The starting design was an 89-residue minibinder that set its first and third helices against a BolA family transcriptional regulator from Pseudomonadota.

Target sequence: MIAAEIEARLRAELAPLALAIRDDSAQHAGHAGAREGGHFHVAVVSDRFTGLQRLARHRLVYHCLSDLMQRGIHALTIDARTPGESASGQA

Starting design: SEEELKELEETIEIFRGVVKIGWKLVWILDELSLKTLYKIRKIYRDSIKALEFYIKKFSKYDVTTLKFQKRQTEANLELANDEIAEKEQ

Here is the predicted structure of the unmutated complex.
Amino acid sequence: MIAAEIEARLRAELAPLALAIRDDSAQHAGHAGAREGGHFHVAVVSDRFTGLQRLARHRLVYHCLSDLMQRGIHALTIDARTPGESASGQA
Amino acid sequence: SEEELKELEETIEIFRGVVKIGWKLVWILDELSLKTLYKIRKIYRDSIKALEFYIKKFSKYDVTTLKFQKRQTEANLELANDEIAEKEQ
């Protein structure tokens, strides 16, 4: 499954302190279009994002997934934070 | 109706193209001139407005894909805005 491959890649490359992947493709269940391809949201917390602006964080994630982006990912949104940003308690 | 569903599918295909272009632009955003970034920002803003219109127009159907395309375009807009802010300083 694509979601499991995304998880494996991000864990291997980013050593995340927290990782959640939402596969929104399953919300099309019962329709032929449910096999259209993956709509994913990734929430990832990693020290590897330290010092990186949002653009660089997105590029890092895309690099981890590059071959998967060509094979079954149709939409991908990313919430990439450092541990400090995740622990602030402020929105 | 069958005609409305066909129009929904065609609309999804259009915005799939917008999302794909946005992914390609991620790799060059910091190399673009401020003038070009303003044009990209306008394109993203206009695309989001169009997506909002079509989500409402097709609201009796499954518009989940259009909603994800809007969220993706909004994310791409934020990246463009970050680069604009960087270059305006």

On binder helix 1, Trp23 lay against the target around Met69 and Ala75, while Val26, Trp27, Leu29 and Asp30 covered the target helix bearing Leu55, Arg59 and Tyr62. Binder helix 3 ran from target His28 and His39 to Arg54, which it met with Glu78, Leu79 and Asp82. All structures and outcomes were computed, and none was measured experimentally.

## Trial 1: Glu78 and Asp82

Engineered into the starting design, glutamate 78 to leucine and aspartate 82 to asparagine were predicted to loosen binding. Both original side chains had formed salt bridges from helix 3 to target Arg54, and the variant could not be placed reliably. Removing both negative charges may have left the arginine poorly matched, although neither substitution was isolated.

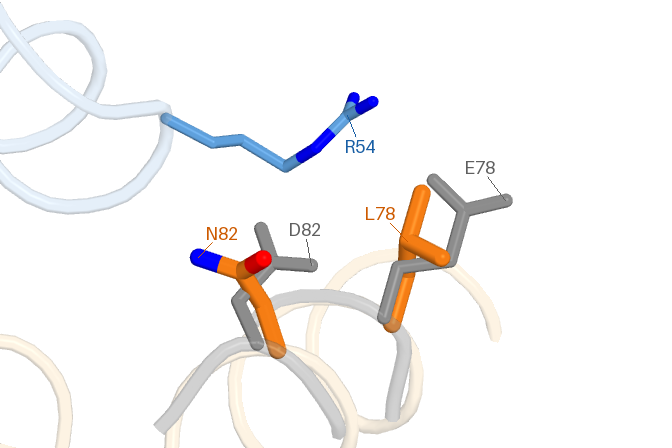
Glutamate 78 to leucine and aspartate 82 to asparagine beside target Arg54, with old side chains gray, new ones orange and target residues blue. Dashes in these pictures mark polar contacts in a single prediction; the text goes by what most predictions agree on, which may be fewer bonds.

## Trial 2: Asp82

With aspartate 82 to glycine in place, the binder roughly matched the working design, still the starting sequence, in predicted binding. The salt bridge to target Arg54 disappeared, and glycine made no lasting contact. That bridge appeared dispensable, perhaps because binder Glu78 could still pair with the arginine. Aspartate was retained.

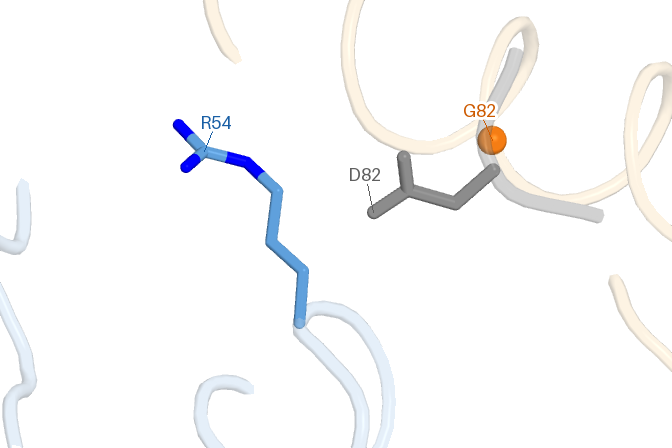
Aspartate 82 to glycine beside target Arg54.

## Trial 3: Val26

When valine 26 to leucine was modeled on helix 1, the stability of the complex was essentially unaffected. Leucine kept the backbone hydrogen bond to target Arg59 and the contact with Tyr62, and also reached Leu55. The added hydrophobic contact brought no evident benefit, and valine stayed.

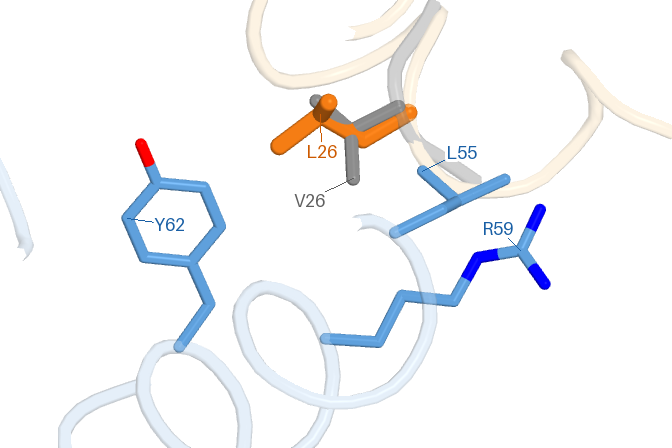
Valine 26 to leucine among target Leu55, Arg59 and Tyr62.

## Trial 4: Arg16 and Val26

Arginine 16 to serine with valine 26 to alanine gave a large predicted regression from the working design. On helix 1, Arg16 had only grazed target His74, while Val26 had engaged Arg59 and Tyr62. No dependable bound arrangement emerged. Shortening both side chains may have removed useful surface, but their effects could not be separated.

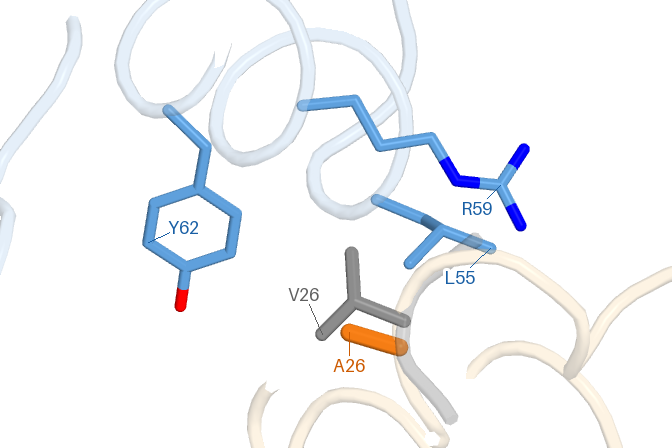
Valine 26 to alanine with target Leu55, Arg59 and Tyr62.

## Trial 5: Val26

Valine 26 to aspartate amounted to a neutral change in predicted binding. Aspartate preserved the backbone hydrogen bond to target Arg59 and still rested on Tyr62, now also hydrogen bonding to it. Binder Trp23 and Gln72 gained packing against target Leu76. The new bond may have offset the cost of bringing a charge into the interface. The substitution was not carried forward.

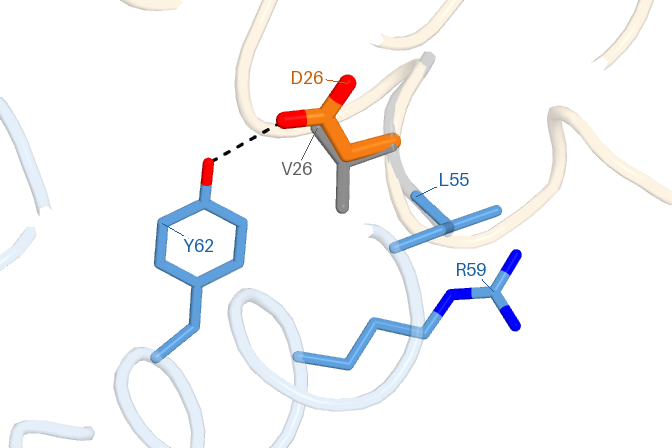
Valine 26 to aspartate near target Leu55, Arg59 and Tyr62.

## Trial 6: Leu29

Per the model, leucine 29 to aspartate probably impaired recognition of the target severely. The helix 1 leucine had rested against target Leu55, whereas the variant found no credible placement. A short, charged side chain was presumably a poor partner for that hydrocarbon surface.

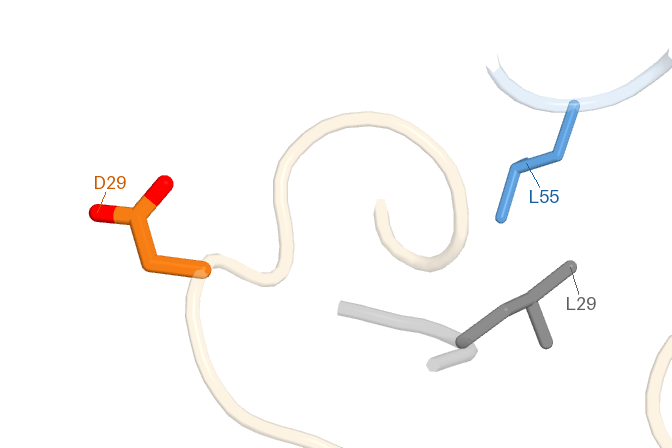
Leucine 29 to aspartate beside target Leu55, with the variant superimposed on the earlier design's pose.

## Trial 7: Val26 and Leu79

Introduced together into the working design, valine 26 to isoleucine and leucine 79 to asparagine weakened predicted binding. Val26 had contacted target Arg59 and Tyr62, and Leu79 on helix 3 had nestled among target Arg54, Leu55 and His58. The variant's position was uncertain. Since position 26 had tolerated leucine and aspartate, the polar residue at 79 was the likelier cause.

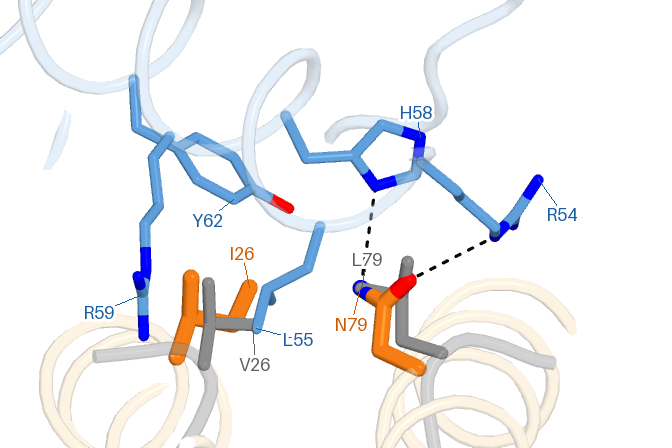
Valine 26 to isoleucine and leucine 79 to asparagine with target Arg54, Leu55, His58, Arg59 and Tyr62.

## Trial 8: Thr64

Carrying threonine 64 to glutamine, the binder was predicted to perform about as well as the working design. Threonine on helix 3 had touched His28 in a target loop, while glutamine found no consistent partner. The loop contact therefore seemed to contribute little. Threonine remained.

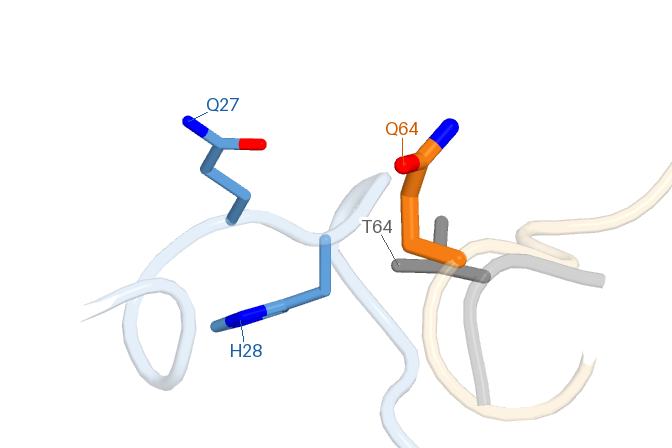
Threonine 64 to glutamine near target Gln27 and His28.

## Trial 9: Asp82

Modeling aspartate 82 to tyrosine left the complex about as stable as before. Tyrosine replaced the salt bridge with packing against target Gln53 and Arg54, and binder Glu86 lost its hydrogen bond to Gln53. As with glycine, the charge at 82 appeared optional, and the working design was unchanged.

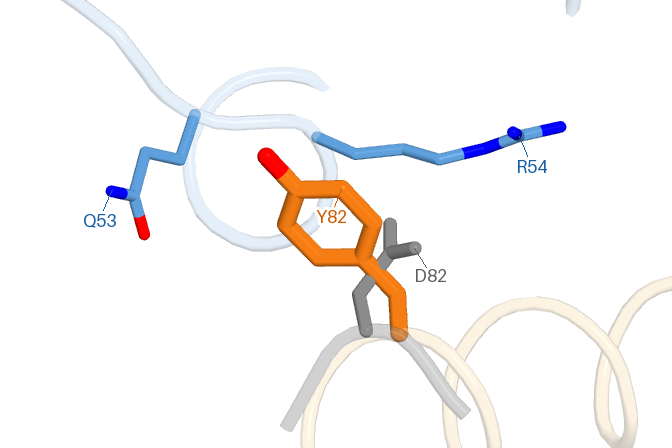
Aspartate 82 to tyrosine beside target Gln53 and Arg54.

## Trial 10: Val26 and Phe68

Valine 26 to isoleucine with phenylalanine 68 to leucine gave a predicted improvement on the working design. Isoleucine kept valine's contacts with target Arg59 and Tyr62. On helix 3, leucine lay against target Asp24 and His39 as phenylalanine had, while binder Thr64 left target His28. These contacts did not explain the gain, and neither substitution could be credited alone. Both were carried forward.

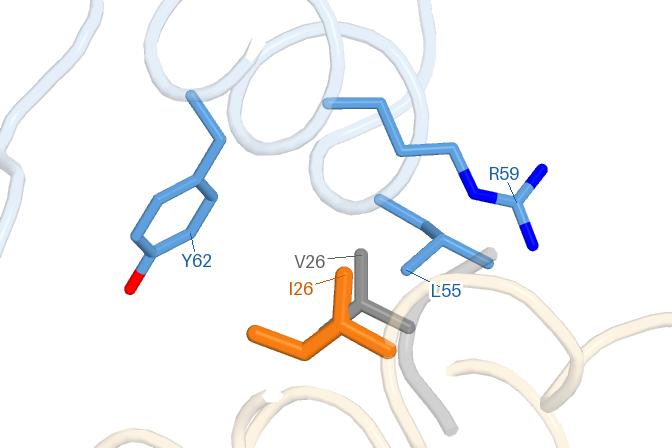
Valine 26 to isoleucine among target Leu55, Arg59 and Tyr62.

## Trial 11: Leu79

Leucine 79 to asparagine, made alone in the new working design, was a major setback for predicted binding. Leucine had fitted against target Arg54, Leu55 and His58, and without it no trustworthy complex was obtained. Asparagine is similar in size but polar, suggesting that this site depended on hydrophobic packing.

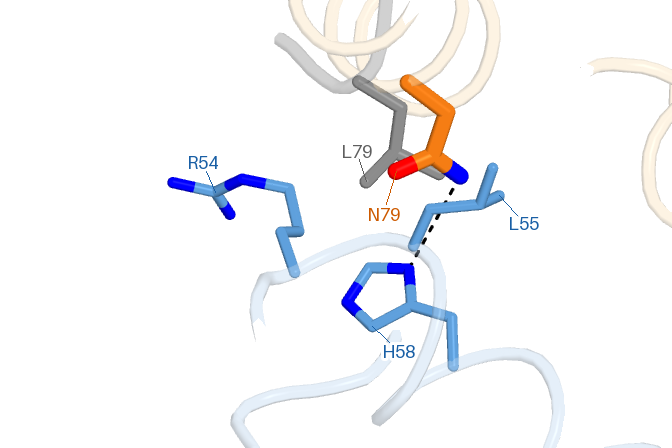
Leucine 79 to asparagine with target Arg54, Leu55 and His58.

## Trial 12: Val19

According to the model, valine 19 to isoleucine probably enhanced recognition of the target greatly. Both side chains only brushed target His74 from helix 1, although binder Gln72 gained contact with target Ala75. The extra carbon may have adjusted how the helices sat, but the contacts did not account for so large a gain. Ile19 joined the working design.

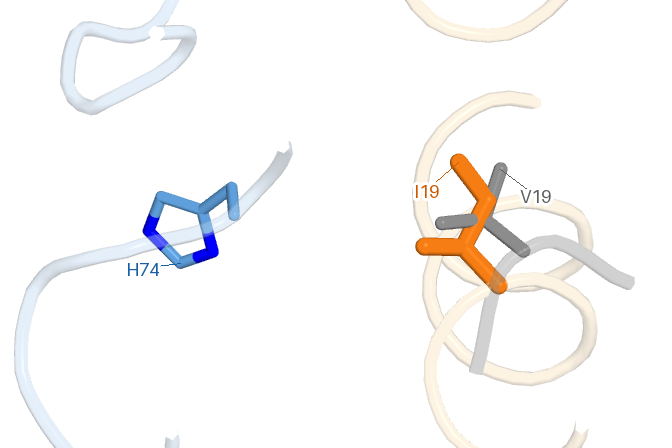
Valine 19 to isoleucine near target His74.

## Trial 13: Leu79

Built into the working design, leucine 79 to aspartate sharply loosened predicted binding. Aspartate still touched target Leu55, but exchanged leucine's other packing for a salt bridge to Arg54 and a hydrogen bond to His58. Binder Glu78 also settled against Arg54. These interactions probably could not repay the loss of nonpolar surface and the cost of stripping water from a carboxylate.

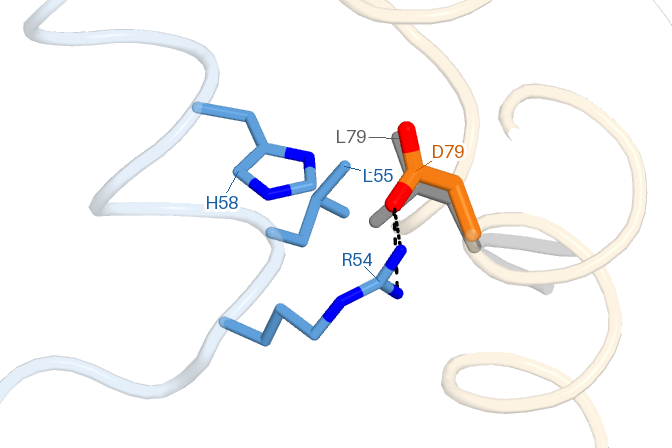
Leucine 79 to aspartate among target Arg54, Leu55 and His58.

## Trial 14: Leu79

With leucine 79 to asparagine in place, now alongside Ile19, the binder fell far short of the working design in predicted binding. Asparagine hydrogen bonded to target Arg54 and touched Leu55, but lacked leucine's contact with His58. Binder Glu78 gained packing against Arg54, while hydrogen bonds from binder Arg16 to target His74 and from binder Trp27, through the backbone, to target Arg59 were lost. Polar bonding again seemed unable to replace leucine, which was retained.

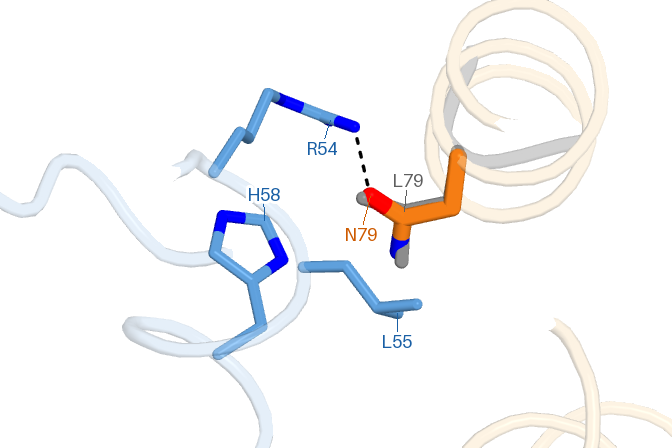
Leucine 79 to asparagine beside target Arg54, Leu55 and His58.

## Trial 15: Leu68

When leucine 68 to serine was modeled, the complex was stabilized. Leucine had lain against target Asp24, Ser25 and His39, whereas serine engaged only His39, adding a hydrogen bond. Binder Thr64 gained contact with target Ala26, and binder Arg71 lost its packing against target Thr77. A small hydroxyl side chain plausibly suited this polar patch better than bulky phenylalanine or leucine. Ser68 was adopted.

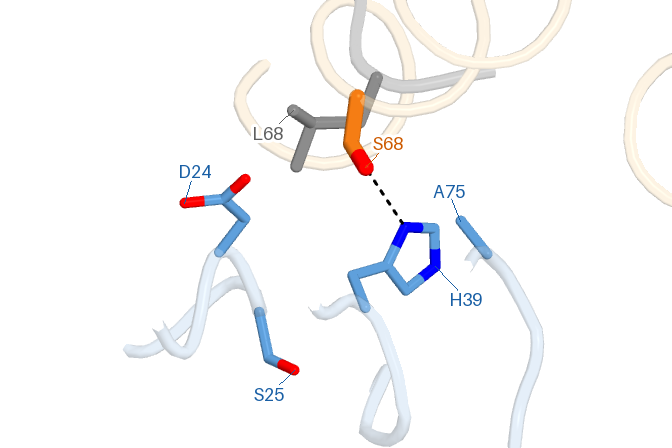
Leucine 68 to serine with target Asp24, Ser25, His39 and Ala75.

## Trial 16: Trp23

Tryptophan 23 to phenylalanine was an improvement in predicted binding. The smaller ring on helix 1 stayed against target Tyr62, Met69, His74 and Ala75, giving up contact with Ile73 and a hydrogen bond to Tyr62. Binder Ile26 now reached target Leu55, suggesting that reduced bulk let the helix sit more snugly. Phe23 was kept.

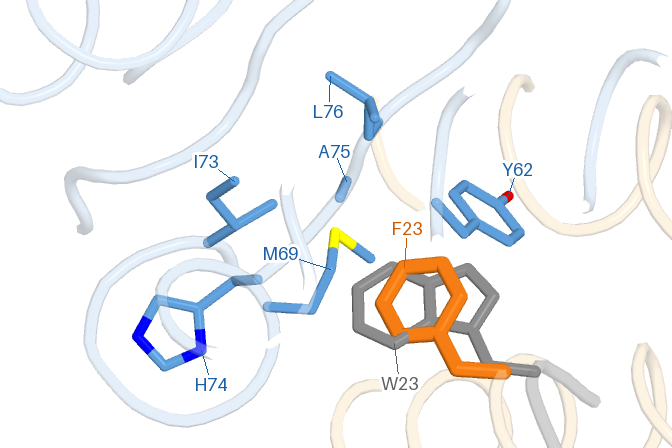
Tryptophan 23 to phenylalanine among target Tyr62, Met69, Ile73, His74, Ala75 and Leu76.

## The final design and the target's preferences

The best design carried Ile19, Phe23, Ile26 and Ser68. It was predicted to bind far better than the start, with a confidently modeled interface.

Final design: SEEELKELEETIEIFRGVIKIGFKLIWILDELSLKTLYKIRKIYRDSIKALEFYIKKFSKYDVTTLKSQKRQTEANLELANDEIAEKEQ

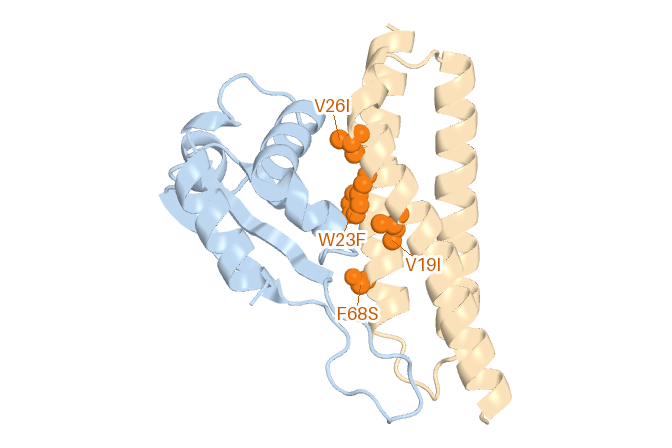
The whole final complex, with the target pale blue, the binder pale orange and side chains that differ from the start as orange spheres.

The predictions favored hydrophobic cover around target Leu55, supplied by binder Leu29 and Leu79. They strongly disfavored aspartate at either position and asparagine at 79, even where new polar bonds formed. On helix 1, they preferred phenylalanine to tryptophan at 23 and, for unclear reasons, isoleucine to valine at 19. Position 26 accepted varied side chains while keeping its backbone bond to target Arg59, although alanine there combined with serine at 16 fared badly. Binder Trp27 and Asp30 also held Arg59, and Gln72 bonded to the backbone of target Leu76, but these were never varied.

On helix 3, the predictions favored small, polar serine at 68, facing target His39, while positions 64 and 82 were tolerant. Near target Arg54, the charge of binder Asp82 could be spared with Glu78 present, but the predictions argued against replacing both acids together.